# Notebook: a nanobody on a DUF306 domain-containing protein from Cohnella

The surface this nanobody covers is part greasy and part acidic. Strands offer a run of phenylalanines, while nearby loops contribute a tryptophan, acidic side chains and exposed backbone. The target is a DUF306 domain-containing protein from Cohnella, and the chain modelled may be only one domain of it.

Target sequence: MWISWLLLLSSLLNGGPAPSSAAPAAVVHPQPVVPRWELDGVALGDDEWKVAAAWGRPGAIGEDEWHRECAIWSYDDGRNVGLCEGAVSFVQVTANAGRANLNGRELLLEDADLRQALGQPEFEAEDGWGVLNGDEAIKVFVDDRGELVSLDLFGAEC

Starting binder sequence: QVQLQESGGGLVQSGGSLRLSCAASRNSIMFLPMGWYRQAPGNQRELVASINFFSHPNYVDSVKGRFTISRDIAENTVYLQMNSLNPEDTAVYYCKGSLGFFIPGDDYWGKGTQVTVSS

In the starting model, the binder's CDR2 did much of the covering. Its F53 lay against the target's F123, L132 and F154, and its F54 reached D135, E136, A137, F154, G155 and A156. Side chains of N52 and H56 hydrogen-bonded to target backbone around A156. In CDR3, K96 formed a salt bridge with the target's E65 and rested on W66, F101 met F90, F154 and C158, and F102 met I72. CDR1 added F31 against F123, A125 and K139, and P33 against W66.

All structures and binding changes below are computed predictions; none was measured. Each step altered the best design so far, called the template.

## Step 1: L32N + N52L

Affinity class for L32N + N52L: compromised, by prediction. The starting design stayed the template. In CDR1, the binder's L32 had only grazed the target's D127. In CDR2, the side chain of N52 had hydrogen-bonded to the backbone of A156 and C158 while touching C158. The variant's modelled pose was too uncertain to show what replaced these contacts. Leucine cannot make the hydrogen bonds of asparagine, a plausible cost, though the two mutations were not separated.

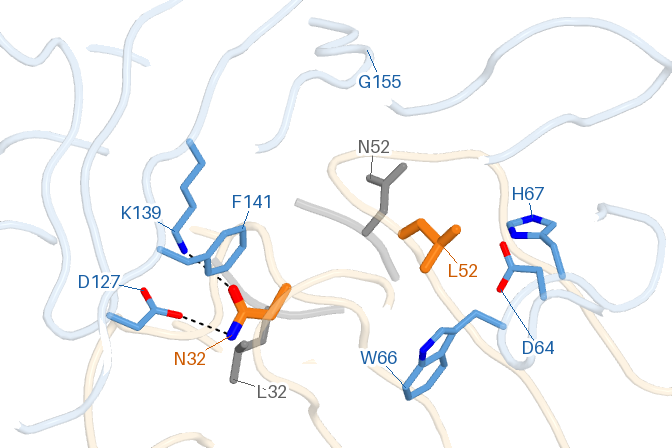
Close-up of L32N and N52L, with the target's D64, W66, H67, D127, K139, F141 and G155; old side chains are gray, new ones orange and target residues blue. Throughout, dashed lines are the polar contacts of just the one model drawn; a bond that most other predictions lack is treated as absent in the text.

## Step 2: L32Y + F101P

With L32Y + F101P, this binder was predicted to grip the target better, and it became the template. In CDR1, Y32 lay against the target's K139 and F154, where L32 had made only slight contact with D127. In CDR3, P101 kept F90 but gave up F154 and C158. Elsewhere, the binder's I29 gained E126 and D127, and Y37 exchanged its bond to the E65 side chain for one to E65's backbone. The broader, aromatic Y32 may have helped, but the pair was tested only together.

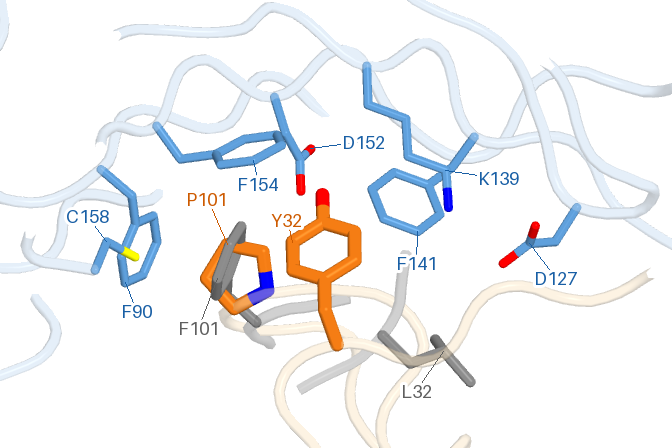
Close-up of L32Y and F101P, with the target's F90, D127, K139, F141, D152, F154 and C158.

## Step 3: P33I + F54L

As a result of P33I + F54L, predicted affinity decreased sharply, so the template was kept. P33, in CDR1, had rested on the target's W66. F54, in CDR2, had covered D135, E136, A137, F154, G155 and A156. No reliable pose emerged for the variant, leaving its new contacts unknown. Leucine is smaller than phenylalanine and lacks its ring, so poorer cover at position 54 is one possible reason.

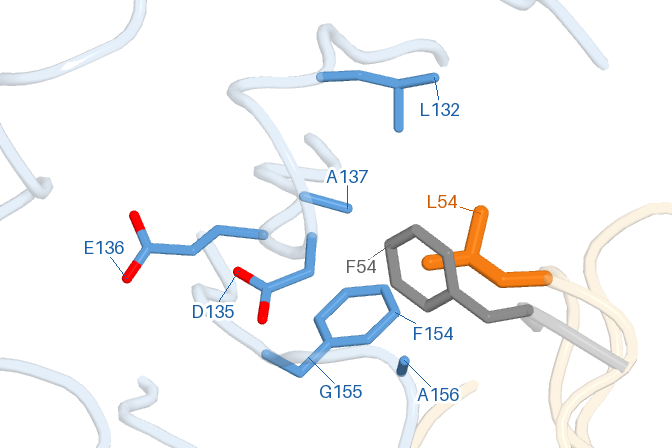
Close-up of F54L, with the target's L132, D135, E136, A137, F154, G155 and A156.

## Step 4: H56G + S98R

Scoring of H56G + S98R against the target placed it far below the template in predicted binding, and the template stood. In CDR2, the H56 side chain had hydrogen-bonded to the backbone of the target's A156; glycine has no side chain to do so. In CDR3, the small S98 had hydrogen-bonded to W66 and lain against it. Arginine is much bulkier, which may have disturbed that fit. The model could not place the variant with confidence, so neither effect could be confirmed.

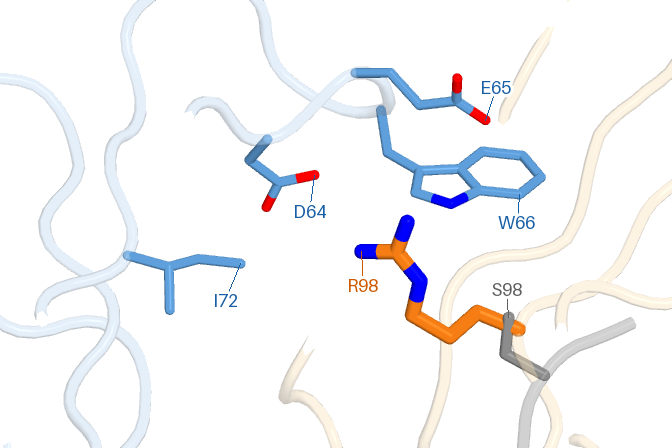
Close-up of S98R, with the target's D64, E65, W66 and I72.

## Step 5: I29L + S50P

Per the model, binding after I29L + S50P moved far downward relative to the template, which was retained. The binder's I29, in CDR1, had touched the target's E126 and D127; S50, in CDR2, had touched W66. The variant's placement was unreliable. Isoleucine and leucine are similar in size and greasiness, so the old contacts do not explain so large a fall. The rigid proline at 50 could have contributed, but nothing here isolates it.

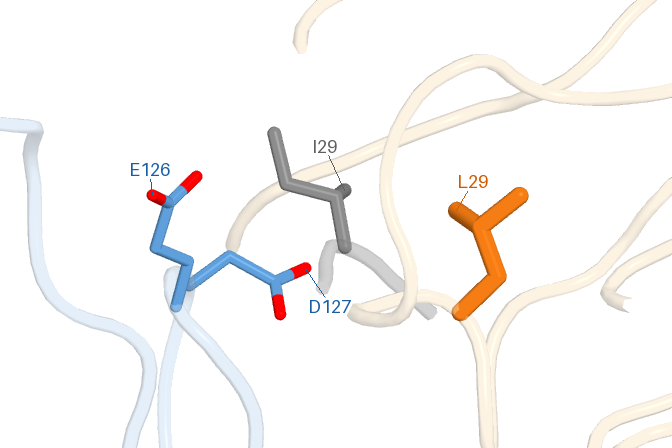
Close-up of I29L, with the variant laid onto the earlier design's pose beside the target's E126 and D127.

## Step 6: G100V + P101D

Predicted binding strength for the G100V + P101D variant seemed much lower than for the template, which went forward unchanged. Both positions are in CDR3. G100 had no steady contact with the target, while P101 lay against F90. Aspartate would put a negative charge beside that greasy ring, a likely mismatch. With no trustworthy pose for the variant, the share owed to G100V stayed open.

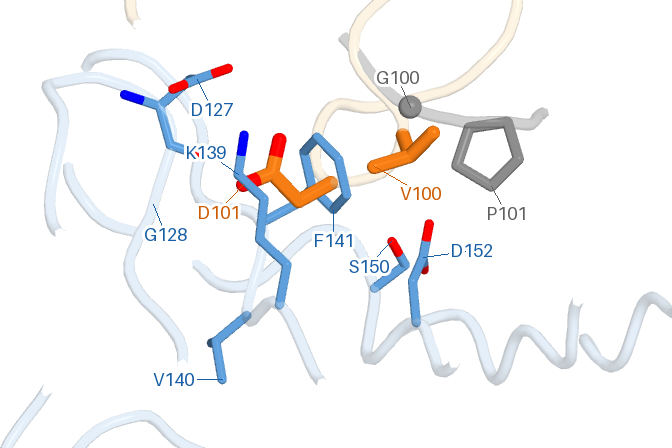
Close-up of G100V and P101D, with the variant laid onto the earlier design's pose beside the target's D127, G128, K139, V140, F141, S150 and D152.

## Step 7: M30T + S98F

Affinity class for M30T + S98F: strongly compromised, according to the prediction. The template did not change. M30, in CDR1, had lightly touched the target's A125, D127 and K139. S98, in CDR3, had both hydrogen-bonded to W66 and rested on it. Phenylalanine is far larger than serine and cannot offer a side-chain hydrogen bond, so S98F may have upset this spot. The variant's own contacts could not be read with confidence, and M30T may also have mattered.

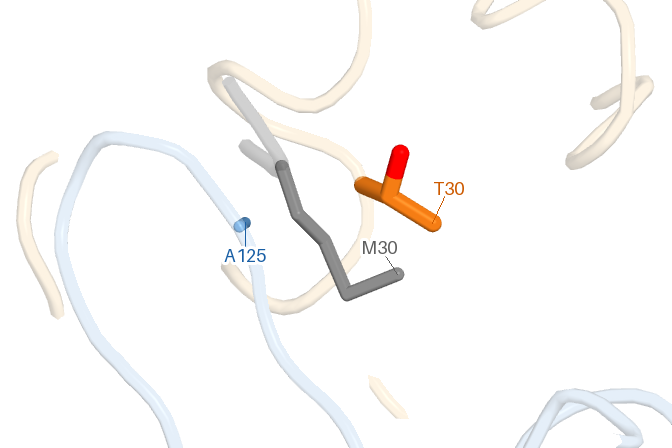
Close-up of M30T, with the target's A125.

## Step 8: F54P + K96L

With F54P + K96L, this binder was predicted to grip the target far worse, and the template remained in place. F54, in CDR2, had spread over the target's D135, E136, A137, F154, G155 and A156. K96, in CDR3, had paired its positive charge with E65 and rested on W66. Leucine carries no charge to keep that salt bridge, and proline is smaller than phenylalanine. Either loss could have hurt; the uncertain variant pose did not show which dominated.

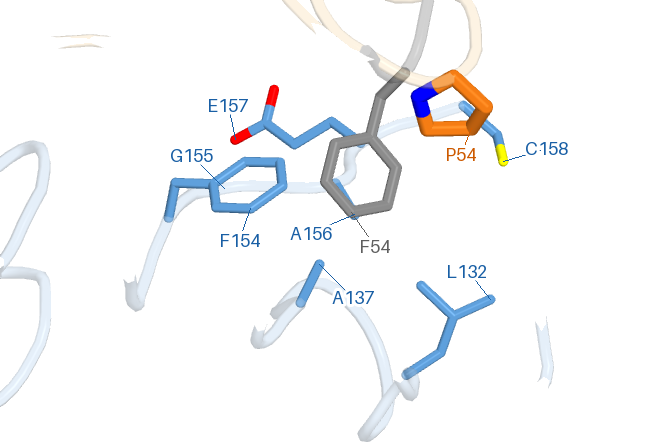
Close-up of F54P, with the target's L132, A137, F154, G155, A156, E157 and C158.

## Step 9: F53Y + F102M

As a result of F53Y + F102M, predicted affinity decreased by a large margin. The template was carried on. In CDR2, F53 had lain against the target's F123 and F154. In CDR3, F102 had met I72, N80 and F90, with its backbone hydrogen-bonded to Q92. Tyrosine adds a polar hydroxyl, and methionine gives up the ring. Either might have suited these greasy surroundings less well, but the variant had no dependable pose in which to check.

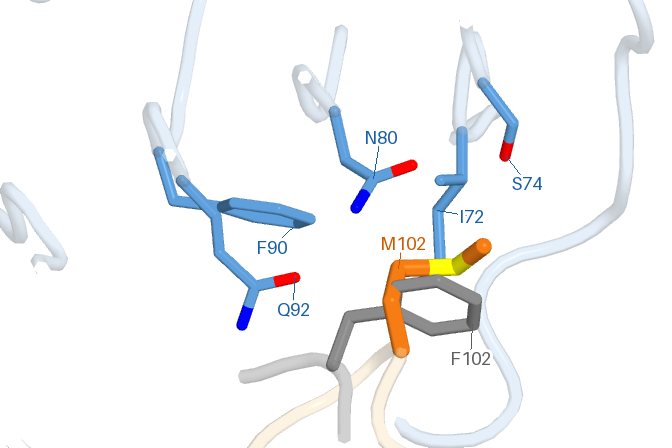
Close-up of F102M, with the target's I72, S74, N80, F90 and Q92.

## Step 10: G35S + F54E

Scoring of G35S + F54E against the target placed it far below the template in predicted binding, so the template was reused. G35, in CDR1, had come only marginally near the target's W66. F54, in CDR2, had covered a patch that includes D135 and E136. Glutamate would bring a negative charge to those two acids, and repulsion is a reasonable suspicion. The variant's pose was not firm enough to test it, and G35S was not tried alone.

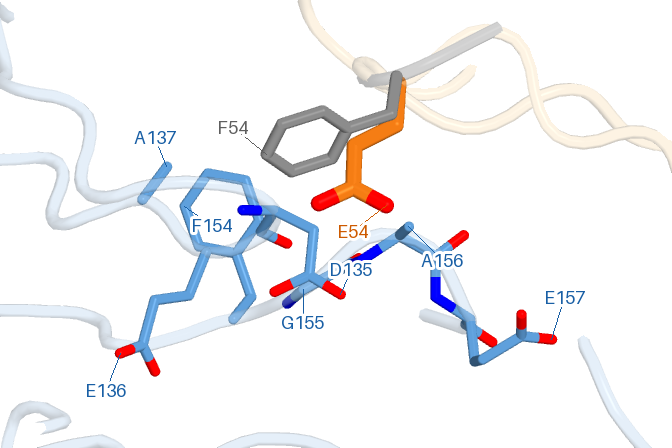
Close-up of F54E, with the variant laid onto the earlier design's pose beside the target's D135, E136, A137, F154, G155, A156 and E157.

## Step 11: N52M + H56D

Per the model, binding after N52M + H56D moved far downward relative to the template, which was kept. Both mutations fell in CDR2, where the side chains of N52 and H56 had each hydrogen-bonded to the backbone of the target's A156. N52 had also touched C158. Methionine cannot replace asparagine's hydrogen bonds, and aspartate adds negative charge to an already acidic neighborhood. Those are plausible faults, but the modelled variant was too poorly defined to apportion them.

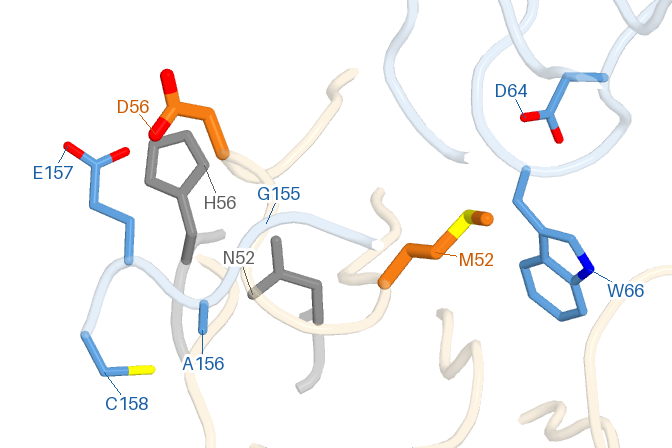
Close-up of N52M and H56D, with the target's D64, W66, G155, A156, E157 and C158.

## Step 12: Y32L + G35R

Predicted binding strength for the Y32L + G35R variant seemed much lower than for the template, and the template persisted. Both positions are in CDR1. Y32 had lain against the target's K139 and F154, while G35 had made only faint contact with W66. Arginine is vastly larger than glycine, so crowding at 35 is a possible cause. Y32L also removed an aromatic ring, and without a confident pose the two could not be told apart.

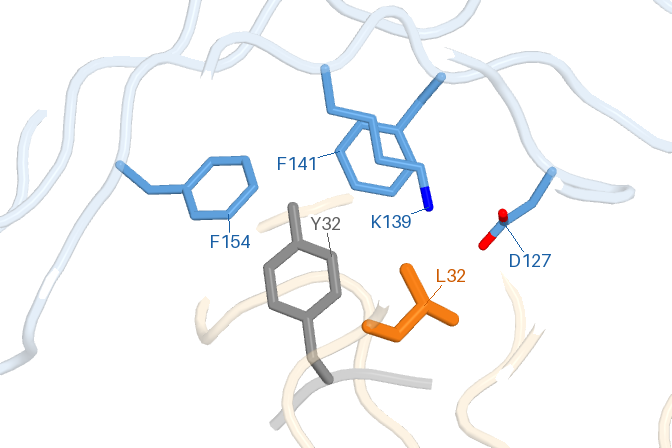
Close-up of Y32L, with the target's D127, K139, F141 and F154.

## Step 13: I29V + P33I

Affinity class for I29V + P33I: greatly improved, as predicted. This variant became the template. Both mutations are in CDR1. V29 kept the target's D127 but released E126, and I33 still rested on W66 as P33 had. Nearby, the backbone of M30 gained a hydrogen bond to K139. Isoleucine offers W66 a larger greasy side chain than proline, which may have helped, but the modest contact changes do not fully account for the size of the gain.

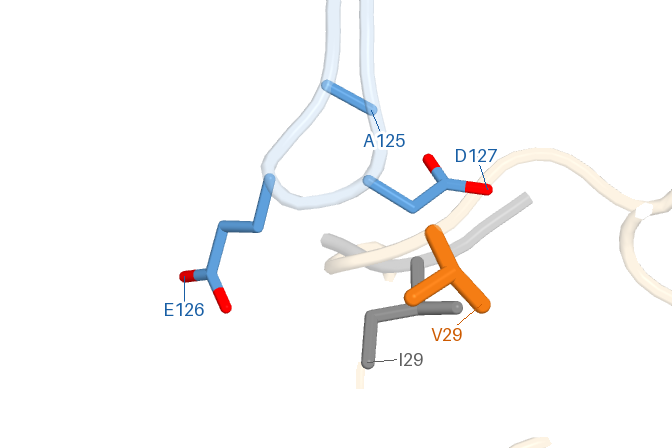
Close-up of I29V, with the target's A125, E126 and D127.

## Step 14: Y32L + G97L

With Y32L + G97L, this binder was predicted to grip the target worse, and the template held its place. In CDR1, L32 still lay against the target's F154, as Y32 had. In CDR3, L97 skimmed W66 much as G97 had. The listed contacts therefore do not explain the decline. Loss of the tyrosine ring is one possibility, but G97L came with it.

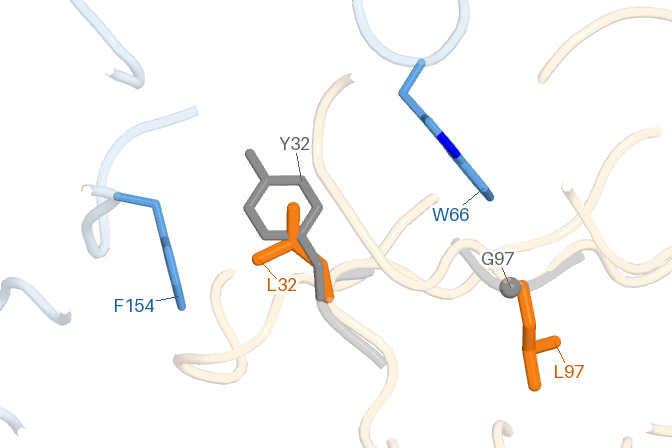
Close-up of Y32L and G97L, with the target's W66 and F154.

## Step 15: I33D + S50T

As a result of I33D + S50T, predicted affinity decreased heavily, leaving the template as it was. In CDR1, D33 lost I33's contact with the target's W66 and only brushed H67. In CDR2, T50 stayed on W66. The variant gained a backbone bond from N27 to E126 and a contact from P101 to I72, but lost contacts from S28 to E126 and M30 to A125, plus Y37's bond to E65's backbone. Replacing a greasy side chain with a charged one at 33 probably hurt.

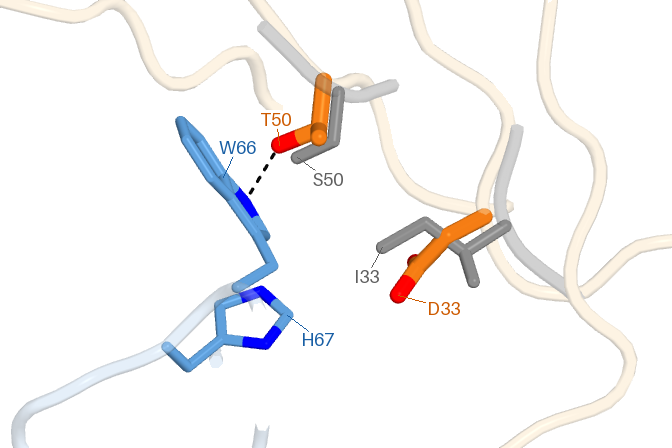
Close-up of I33D and S50T, with the target's W66 and H67.

## Step 16: S98D + L99Y

Scoring of S98D + L99Y against the target placed it far below the template in predicted binding, and the template continued. Both positions are in CDR3. D98 kept S98's hydrogen bond and contact with the target's W66, but set a negative charge near E65, a likely source of repulsion. Y99 stayed against F141 but lost the backbone hydrogen bond L99 had made to K139. M30's backbone bond to D127 also disappeared. The pair leaves these costs entangled.

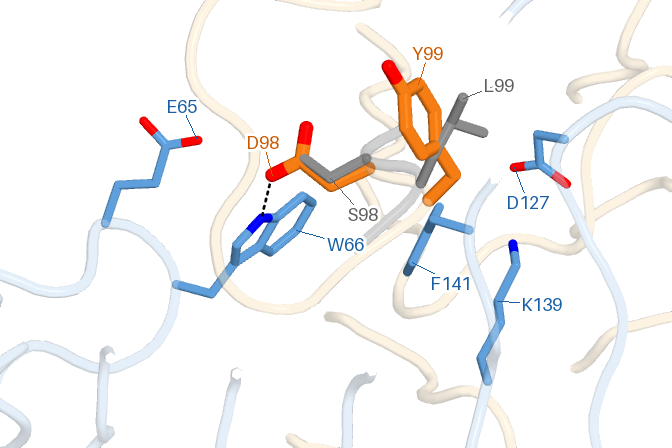
Close-up of S98D and L99Y, with the target's E65, W66, D127, K139 and F141.

## Step 17: S50Q + P101L

Per the model, binding after S50Q + P101L moved far downward relative to the template, which was not replaced. In CDR2, Q50 stayed on the target's W66 and gained a hydrogen bond to H67. In CDR3, L101 kept F90 but lost P101's contact with D152. Two framework contacts also went: Y37's bond to E65's backbone and L47's touch on W66. The longer glutamine may have shifted the binder around W66, though the contacts alone do not settle it.

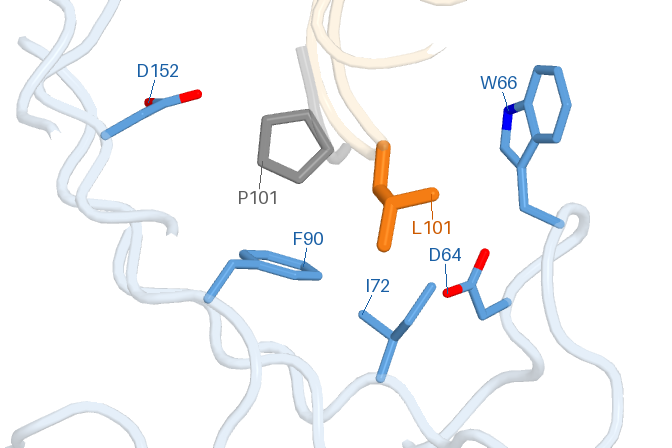
Close-up of P101L, with the target's D64, W66, I72, F90 and D152.

## Step 18: F53K + F102L

Predicted binding strength for the F53K + F102L variant seemed much lower than for the template. F53, in CDR2, had lain against the target's F123 and F154; F102, in CDR3, had met I72, N80 and F90. Lysine would bring a charge to a pair of greasy rings, a probable mismatch, while leucine lacks the ring of F102. The variant's pose was too doubtful to reveal what contacts survived.

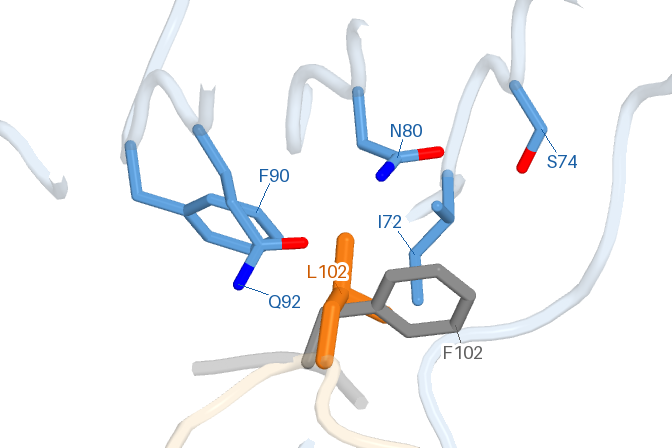
Close-up of F102L, with the target's I72, S74, N80, F90 and Q92.

## The best design and what this target wants

The best-predicted design was the template set at step 13. It carries I29V, L32Y, P33I and F101P relative to the start, and was predicted to bind far better than it.

Final binder sequence: QVQLQESGGGLVQSGGSLRLSCAASRNSVMFYIMGWYRQAPGNQRELVASINFFSHPNYVDSVKGRFTISRDIAENTVYLQMNSLNPEDTAVYYCKGSLGPFIPGDDYWGKGTQVTVSS

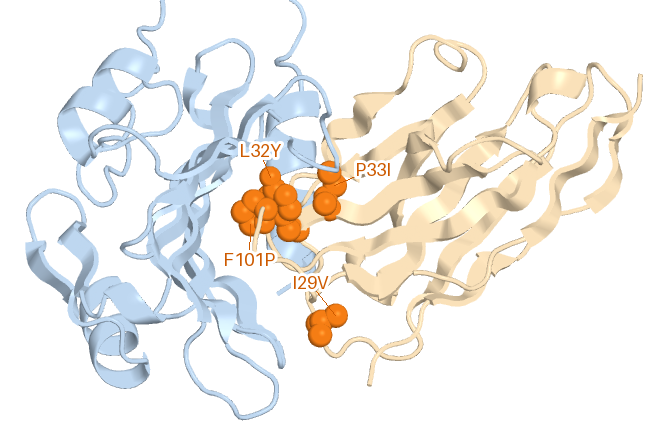
The whole final complex, with the target pale blue, the binder pale orange and the side chains that differ from the start shown as orange spheres.

The predictions favor aromatic side chains at the binder's 53, 54 and 102, which cover greasy target surface around F123, F154 and F90. At 54, leucine, proline and glutamate all accompanied large losses; at 53, so did tyrosine and lysine, and at 102, methionine and leucine. Every one of those tests included a second mutation, so the pattern is suggestive, not proof.

Around the target's W66 and E65, they favor a greasy I33, a small S98 and a positive K96. Aspartate at 33 or 98 came with large losses, as did arginine or phenylalanine at 98. P33I appeared in both a failed pair and the best design, so its companion mattered. S50 is best left alone: proline, threonine and glutamine all came with losses, even where contact with W66 survived.

N52 and H56 suit the exposed backbone at A156 because their side chains can hydrogen-bond to it, and no replacement tried there fared well. Y32 and P101 look worth keeping, though their separate contributions are unknown. The main things to avoid are added negative charge near the target's acidic residues, bulk at S98, and the loss of aromatic cover over its phenylalanines.